# Side-chain replacements in a minibinder for PaaI

The target is the hydroxyphenylacetyl-CoA thioesterase PaaI from Pseudomonadota.

Target sequence: MTTNPTTDTLDPDALARMTAQTMYEADACSRALGIEIVDVRAGYACLRMPVRADFLNGHQICHGGLIFTLADSTFAFACNSYNVNTVAAGCSIEYLRPVHGGDVLTAEATEQTRSGRHGIYDIRVTNRAGETVAMFRGKSAQIKGTVIPEDR

Starting binder: MDKLLKAFEEALKNGEYSLAFRYLRSLKRRGEREEAREVIERVNEEGGFPNRFFYRSFLDYLEQ

A model of the two together, with the target as the first chain:
Amino acid sequence: MTTNPTTDTLDPDALARMTAQTMYEADACSRALGIEIVDVRAGYACLRMPVRADFLNGHQICHGGLIFTLADSTFAFACNSYNVNTVAAGCSIEYLRPVHGGDVLTAEATEQTRSGRHGIYDIRVTNRAGETVAMFRGKSAQIKGTVIPEDR
Amino acid sequence: MDKLLKAFEEALKNGEYSLAFRYLRSLKRRGEREEAREVIERVNEEGGFPNRFFYRSFLDYLEQ
Repeated sequence: MTTNPTTDTLDPDALARMTAQTMYEADACSRALGIEIVDVRAGYACLRMPVRADFLNGHQICHGGLIFTLADSTFAFACNSYNVNTVAAGCSIEYLRPVHGGDVLTAEATEQTRSGRHGIYDIRVTNRAGETVAMFRGKSAQIKGTVIPEDR
Repeated sequence: MDKLLKAFEEALKNGEYSLAFRYLRSLKRRGEREEAREVIERVNEEGGFPNRFFYRSFLDYLEQ
């Protein structure tokens, strides 16, 4: 219904990029982990995370919780890319390969469908060699408000 | 440099991207597109953006 004057003339991908920057500005968690935006477009996000030594568990592989955080953050950027506040309604992750220190993980979220206020997103996490280390599926639910604050 | 351009540059350098976009919108409406571009390029040359995604996003907004 209402439009934000700052955003109301943007093409969808320009809106997505602006929305992503607003989200990243407020995302202390992603910044603390060294998660970087590679690209965001309407319904799509690509983020990257170097695997630091302090991410490793006692078996010297990356903690699954940090792989989850990268995938979850990537999901959030993709589903919020329409500038409508969006939260996770549910998700699942499958861990396929161990991740070693010094690697760089890339997470790529693609929208599979959107119906009403709900969306389904698949996130593939790959290592530096291009091997899939995890697959994540998120169910999103749009809620009230916009990501970019409304102008008065 | 006028006050709006200076405020825009400061917002970019401080990572206040929501505010920076609002200033950029005002600059576009005032017909100061070239001046805004020069600020974006200067900030980029000085390493003031976190990466190319942020730099390109401000350029893309300006070009619309």

All structures and binding outcomes here are computed predictions, not laboratory measurements.

## 1. E16K + F21R

Q: Would E16K + F21R be a predicted gain or loss for binding?

A: A gain, and this mutant becomes the working design. The starting binder has no reliable placement on the target. Now Arg21, in binder helix 2, lies against target Met18 and hydrogen-bonds to its backbone and to Gln21 and Thr22, bonds a phenylalanine side chain cannot make. Binder loop residue Lys16 only grazes target Glu25. Arginine looks the larger contributor, but neither replacement is tested alone.

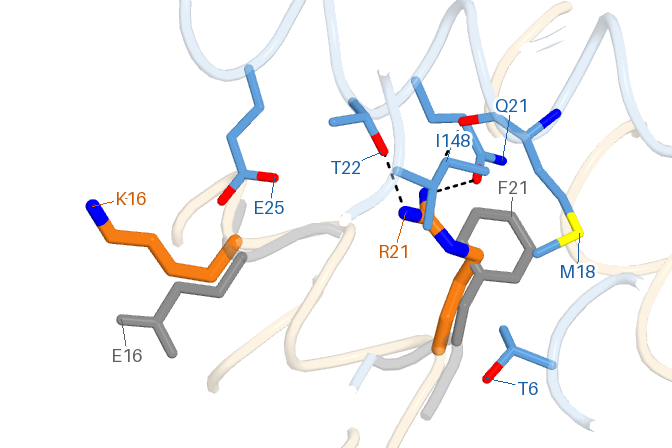
F21R and E16K near target Met18, Gln21, Thr22 and Glu25, with old side chains gray, new ones orange and target residues blue. The close-ups each come from a single predicted structure, whose polar contacts are dashed; the discussion ignores those that don't recur across predictions.

## 2. F53L

Q: Is the F53L mutant expected to bind more weakly than the working design, or more strongly?

A: Much more weakly, with no dependable binding arrangement. Phe53, in binder helix 4, rests against target Arg17, Ala20 and the stretch from Ile37 to Val40. Leucine is also hydrophobic, but probably cannot fill this site as the flat ring does.

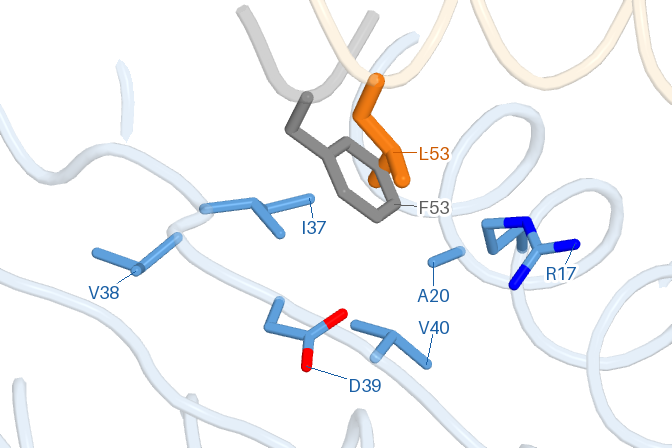
F53L with target Arg17, Ala20 and Ile37 through Val40.

## 3. F54W + S57D

Q: Briefly, what do F54W + S57D do to modelled binding?

A: They impair it severely, leaving the complex uncertain. In binder helix 4, Phe54 contacts target Gln21, Tyr24 and Ile37, while Ser57 touches target Arg17. Tryptophan may be too bulky, or aspartate's charge hard to accommodate despite the nearby arginine.

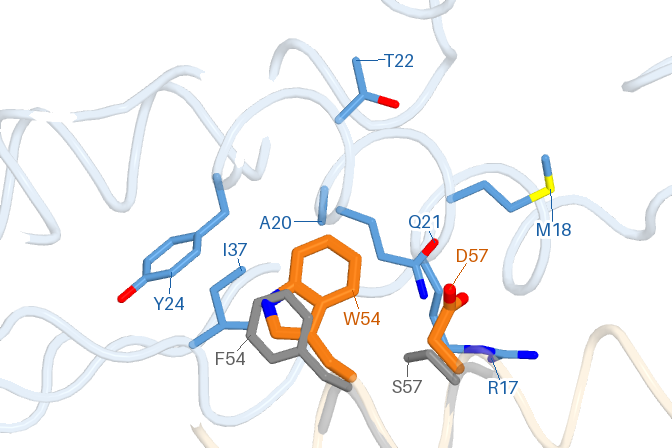
F54W and S57D, overlaid on the earlier design's pose, near target Arg17, Gln21, Tyr24 and Ile37.

## 4. Y17H + Y61I

Q: Do the predictions count Y17H + Y61I as a gain or a loss?

A: A loss, with no clear docking position. Tyr17, in binder helix 2, leans on target Gln21 and hydrogen-bonds through its backbone to Glu25. Tyr61, in binder helix 4, covers target Met18. Both replacements are smaller, so either could sacrifice useful packing.

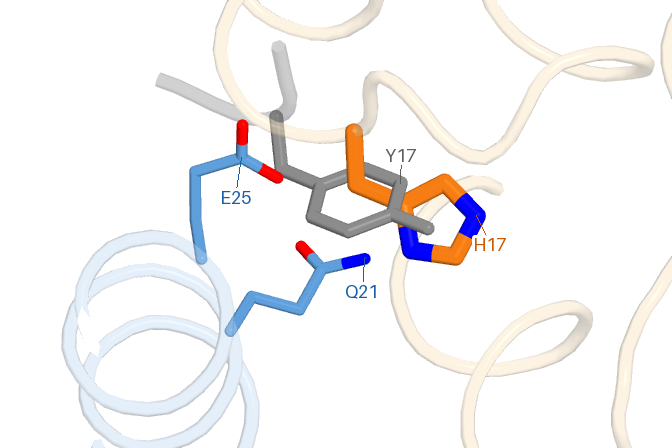
Y17H beside target Gln21 and Glu25.

## 5. N51F + D60E

Q: Would N51F + D60E make predicted binding weaker or stronger?

A: Far weaker, and the binder's placement becomes unreliable. Binder loop residue Asn51 hydrogen-bonds to the backbone of target Ile37, and Asp60 in binder helix 4 forms a salt bridge with target Arg17. Glutamate keeps the charge while phenylalanine gives up polarity, making N51F the likelier cause.

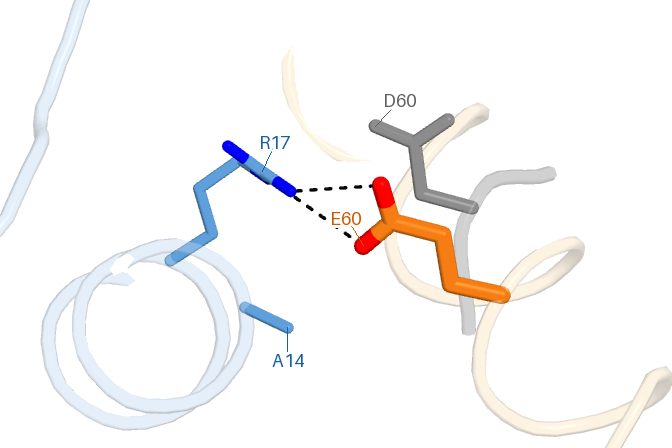
D60E beside target Ala14 and Arg17.

## 6. N51V

Q: In short, how does N51V affect computed binding?

A: It impairs it badly, and no convincing complex forms. Valine cannot reproduce binder Asn51's hydrogen bond to the target Ile37 backbone. Together with the phenylalanine mutant, this suggests that a wholly nonpolar side chain is unsuitable here.

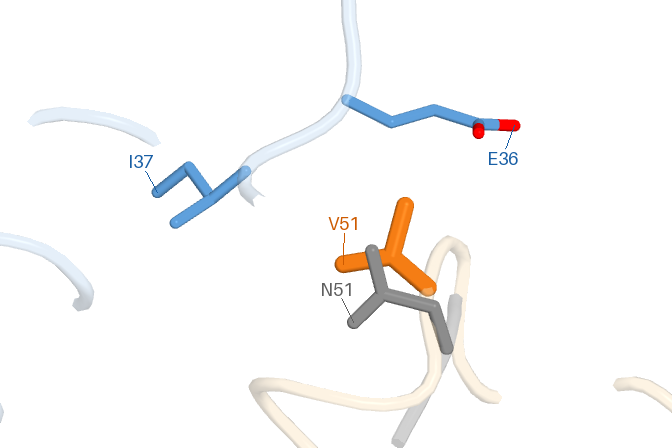
N51V beside target Glu36 and Ile37.

## 7. S18H

Q: Is S18H a gain or a loss for expected binding?

A: A loss. Ser18, in binder helix 2, hydrogen-bonds to target Glu25 through both backbone and side chain. With histidine the placement is uncertain, perhaps because the larger ring disrupts that close pairing.

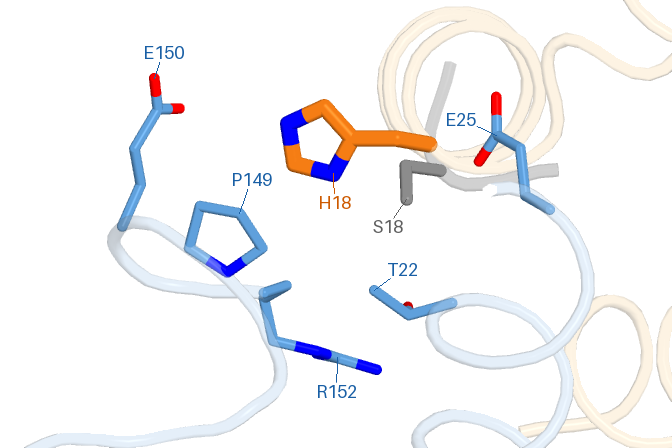
S18H near target Thr22 and Glu25.

## 8. F54Y + Y61M

Q: Should the F54Y + Y61M mutant bind more weakly or more strongly in the model?

A: Much more weakly, without a trustworthy fit. Tyrosine adds a hydroxyl where binder Phe54 meets target Gln21, Tyr24 and Ile37, and methionine removes binder Tyr61's ring from target Met18. Either could be responsible.

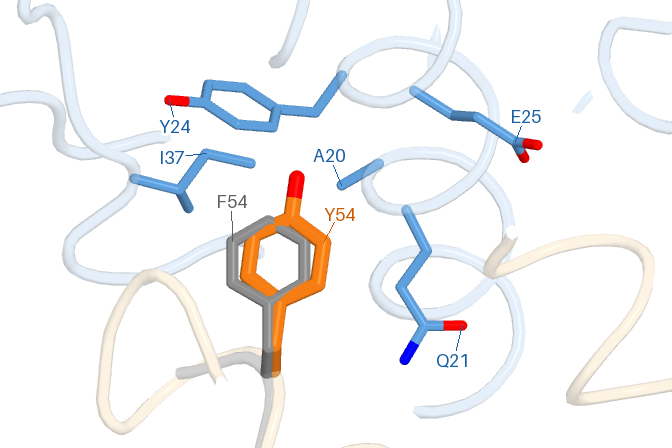
F54Y, overlaid on the earlier design's pose, near target Gln21, Tyr24 and Ile37.

## 9. F53Y + Q64E

Q: Briefly, what is predicted for F53Y + Q64E and binding?

A: A severe impairment, with the arrangement unresolved. Binder Phe53's site around target Ala20 and Ile37 may lack room for a hydroxyl. The binder's terminal Gln64, which touches hydrophobic target Leu10, also acquires a charge, so the cause is ambiguous.

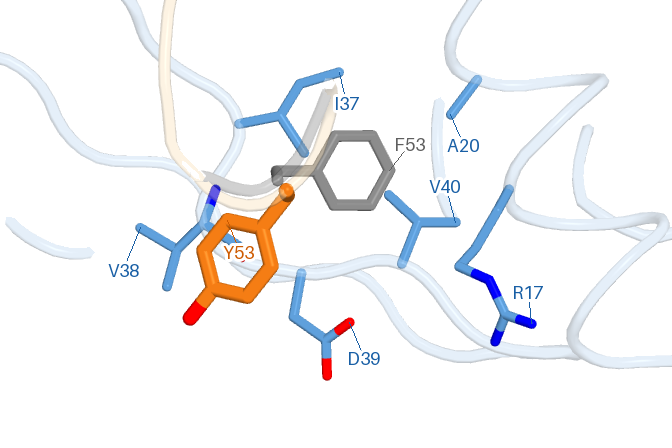
F53Y, overlaid on the earlier design's pose, near target Arg17, Ala20 and Ile37 through Val40.

## 10. F53Y + Y61L

Q: Would F53Y + Y61L bring a computed gain or loss in binding?

A: A large loss, again with no reliable placement. A repeated setback with tyrosine at binder position 53 suggests that its hydroxyl is unwelcome. However, leucine also removes binder Tyr61's ring from target Met18, so F53Y is not isolated.

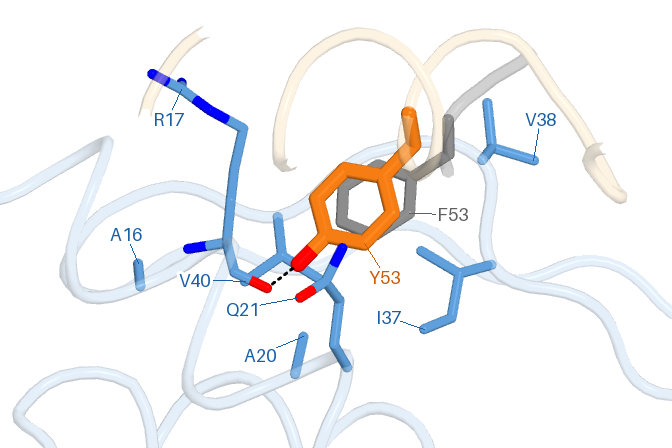
F53Y near target Arg17, Ala20, Ile37 and Val40.

## 11. R25Y + N51H

Q: Is R25Y + N51H predicted to bind more weakly than the working design, or more strongly?

A: More strongly, and both replacements are carried forward. In binder helix 2, Tyr25 trades arginine's hydrogen bond to target Thr6 for packing across Pro5 and Thr6. Binder His51 gives up the bond to target Ile37 and lies against Tyr24 and Glu36. That bond is evidently dispensable, and histidine may suit because it combines a ring with polarity.

Elsewhere, binder Ser57 gains a hydrogen bond to target Gln21, and binder Tyr61 gains one to the target Thr6 backbone. Binder Gln64 reaches target Ala14, while binder Phe54 leaves target Ile37. Neither replacement can take sole credit.

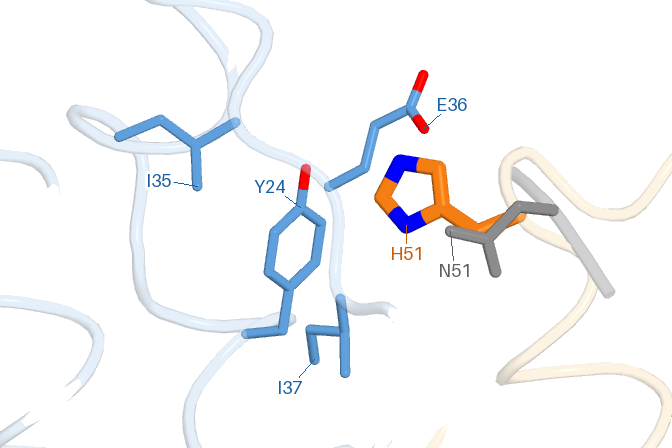
N51H near target Tyr24, Ile35, Glu36 and Ile37.

## 12. F53V

Q: What does F53V do to predicted binding?

A: It greatly impairs it, leaving no credible complex. Valine is probably too short to span binder Phe53's contacts with target Arg17, Ala20, Ile37, Asp39 and Val40. As with leucine, hydrophobicity alone seems insufficient.

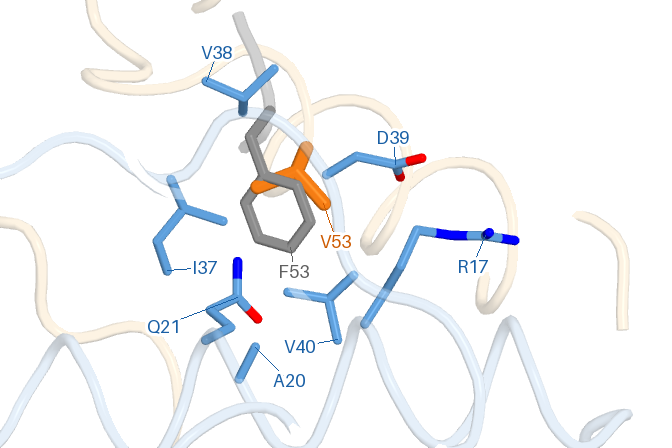
F53V near target Arg17, Ala20 and Ile37 through Val40.

## 13. E38A

Q: Would E38A be a gain or a loss for modelled binding?

A: Neither one, so the working design stays. Position 38, in binder helix 3, makes no lasting target contact as glutamate or alanine, which probably explains the similar result.

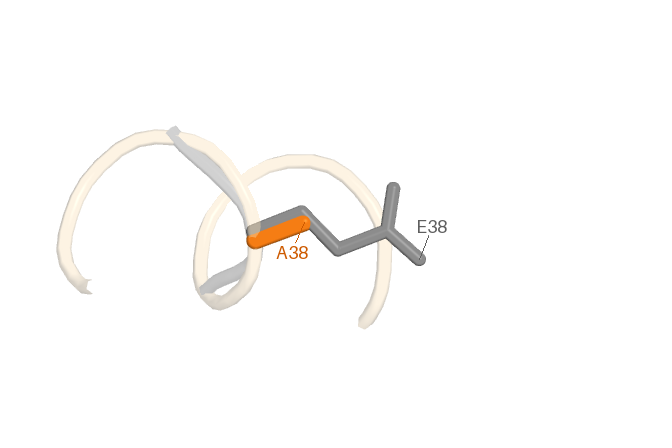
E38A, with no target residue close enough to draw.

## 14. D60E

Q: Is the D60E mutant likely to bind more weakly or more strongly?

A: More strongly, by prediction, and it becomes the working design. Binder Glu60 keeps the salt bridge to target Arg17, and its longer chain adds packing against Ala14 and Arg17. This apparently outweighs approaching the negative target Asp11 and losing binder Ser57's contact with target Arg17. It also points to N51F as the problem in mutant 5, although the background differs.

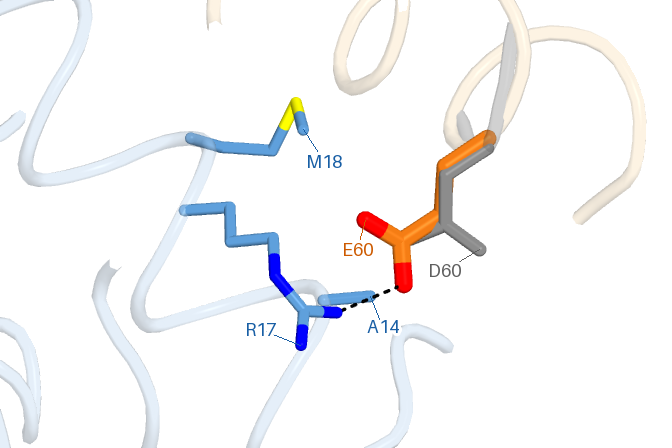
D60E near target Ala14, Arg17 and Met18.

## 15. E63D

Q: Briefly, how does E63D change expected binding?

A: It has essentially no effect and is not kept. Neither side chain at this position, late in binder helix 4, consistently touches the target, so shortening it appears to matter little.

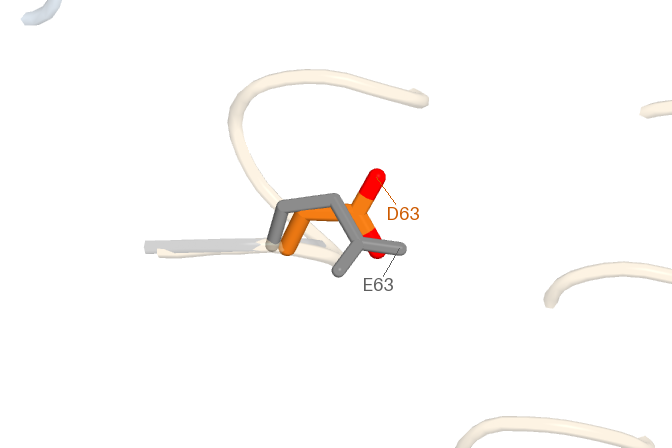
E63D, with no target residue near enough to show.

## 16. F54H

Q: Does F54H amount to a predicted gain or loss?

A: A large loss. Binder His54 hydrogen-bonds to target Gln21 but lacks phenylalanine's packing on Gln21 and Tyr24. Binder Phe53, Arg56 and Tyr61 gain contacts, while binder Ser18, Arg21 and His51 lose hydrogen bonds to target Thr22, the Met18 backbone and Tyr24, respectively. The new polar contacts apparently cannot substitute for the hydrophobic ring's fit.

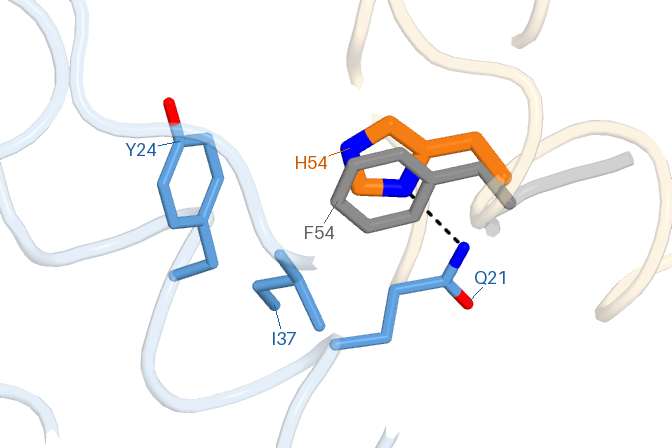
F54H near target Gln21, Tyr24 and Ile37.

## 17. K6R + F58L

Q: Would K6R + F58L weaken or strengthen computed binding?

A: They weaken it greatly, and the docking becomes doubtful. Lys6, in binder helix 1, has no persistent target contact, whereas Phe58 in binder helix 4 presses on target Gln21. Losing that ring is the more plausible cause, though F58L is not tested alone.

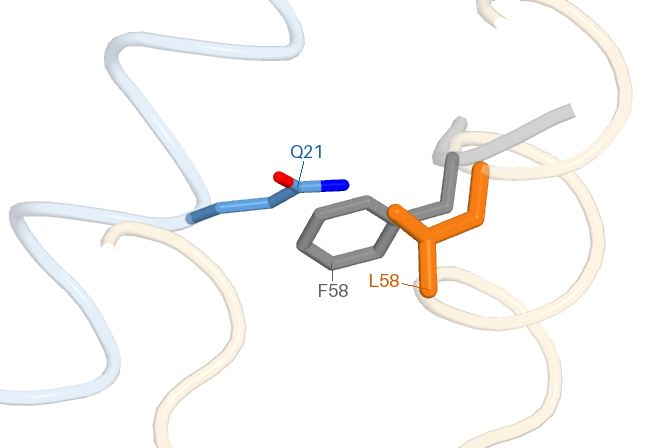
F58L beside target Gln21.

## 18. F54H + F58L

Q: In brief, what do F54H + F58L mean for modelled binding?

A: A severe impairment, with no dependable placement. Both binder phenylalanines touching target Gln21 are gone, along with Phe54's contact with target Tyr24. F54H is already damaging alone, so leucine's share is unclear.

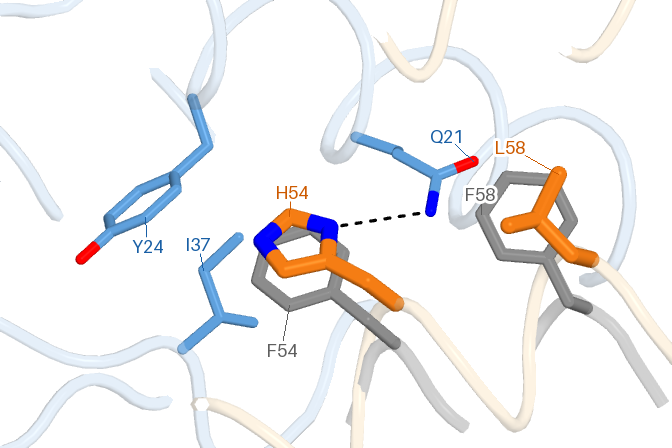
F54H and F58L near target Gln21, Tyr24 and Ile37.

## 19. D2S + F54H

Q: Is D2S + F54H an expected gain or loss for binding?

A: A large loss. Binder position 2 makes no lasting target contact either way. Binder His54 hydrogen-bonds to target Gln21 and this time touches Tyr24, but binder Arg21 and Ser57 lose their bonds to the target's Met18 backbone and Gln21, respectively. Histidine again seems to unsettle neighbouring interactions.

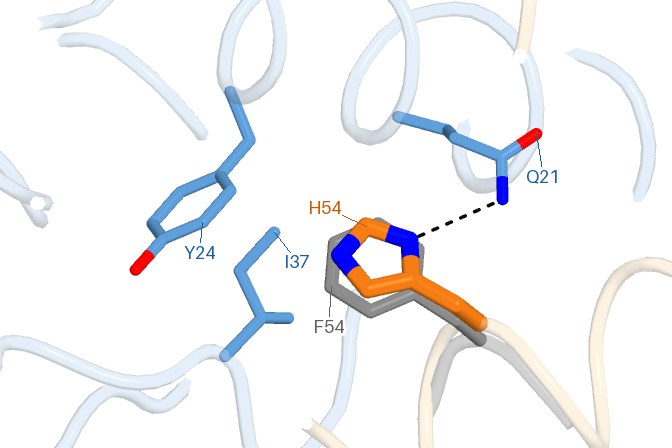
F54H with target Gln21, Tyr24 and Ile37.

## What this target wants from a binder

The best design overall is mutant 14, carrying E16K + F21R + R25Y + N51H + D60E. It has a confidently modelled interface and is predicted to bind far better than the start.

Final binder: MDKLLKAFEEALKNGKYSLARRYLYSLKRRGEREEAREVIERVNEEGGFPHRFFYRSFLEYLEQ

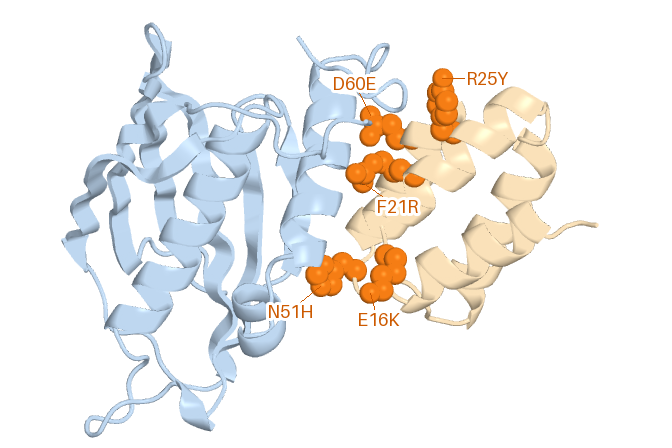
The final complex, with the target pale blue, the binder pale orange and side chains that differ from the start as orange spheres.

The predictions favor an aromatic core on binder helix 4: Phe53 against target Arg17, Ala20 and Ile37, Phe54 against target Gln21 and Tyr24, and Phe58 against target Gln21. Further along, they favor Tyr61 over target Thr6, Leu10 and Met18, and the longer acid, Glu60, paired with target Arg17.

On binder helix 2, they favor a small polar Ser18 bonding to target Thr22 and Glu25, and Arg21 donating hydrogen bonds to target Met18, Gln21 and Thr22. Binder Tyr17 and Tyr25 supply flanking packing, while the polar ring of binder loop residue His51 both contacts and hydrogen-bonds to target Tyr24.

The clearest things to avoid in the binder are smaller aliphatic residues at 53, histidine at 18 or 54, and a purely nonpolar residue at 51. Other changes at 17, 53, 54, 57, 58, 61 and 64 also fare poorly, but only paired replacements support that warning. The changes tried at 38 and 63, away from the interface, make little predicted difference.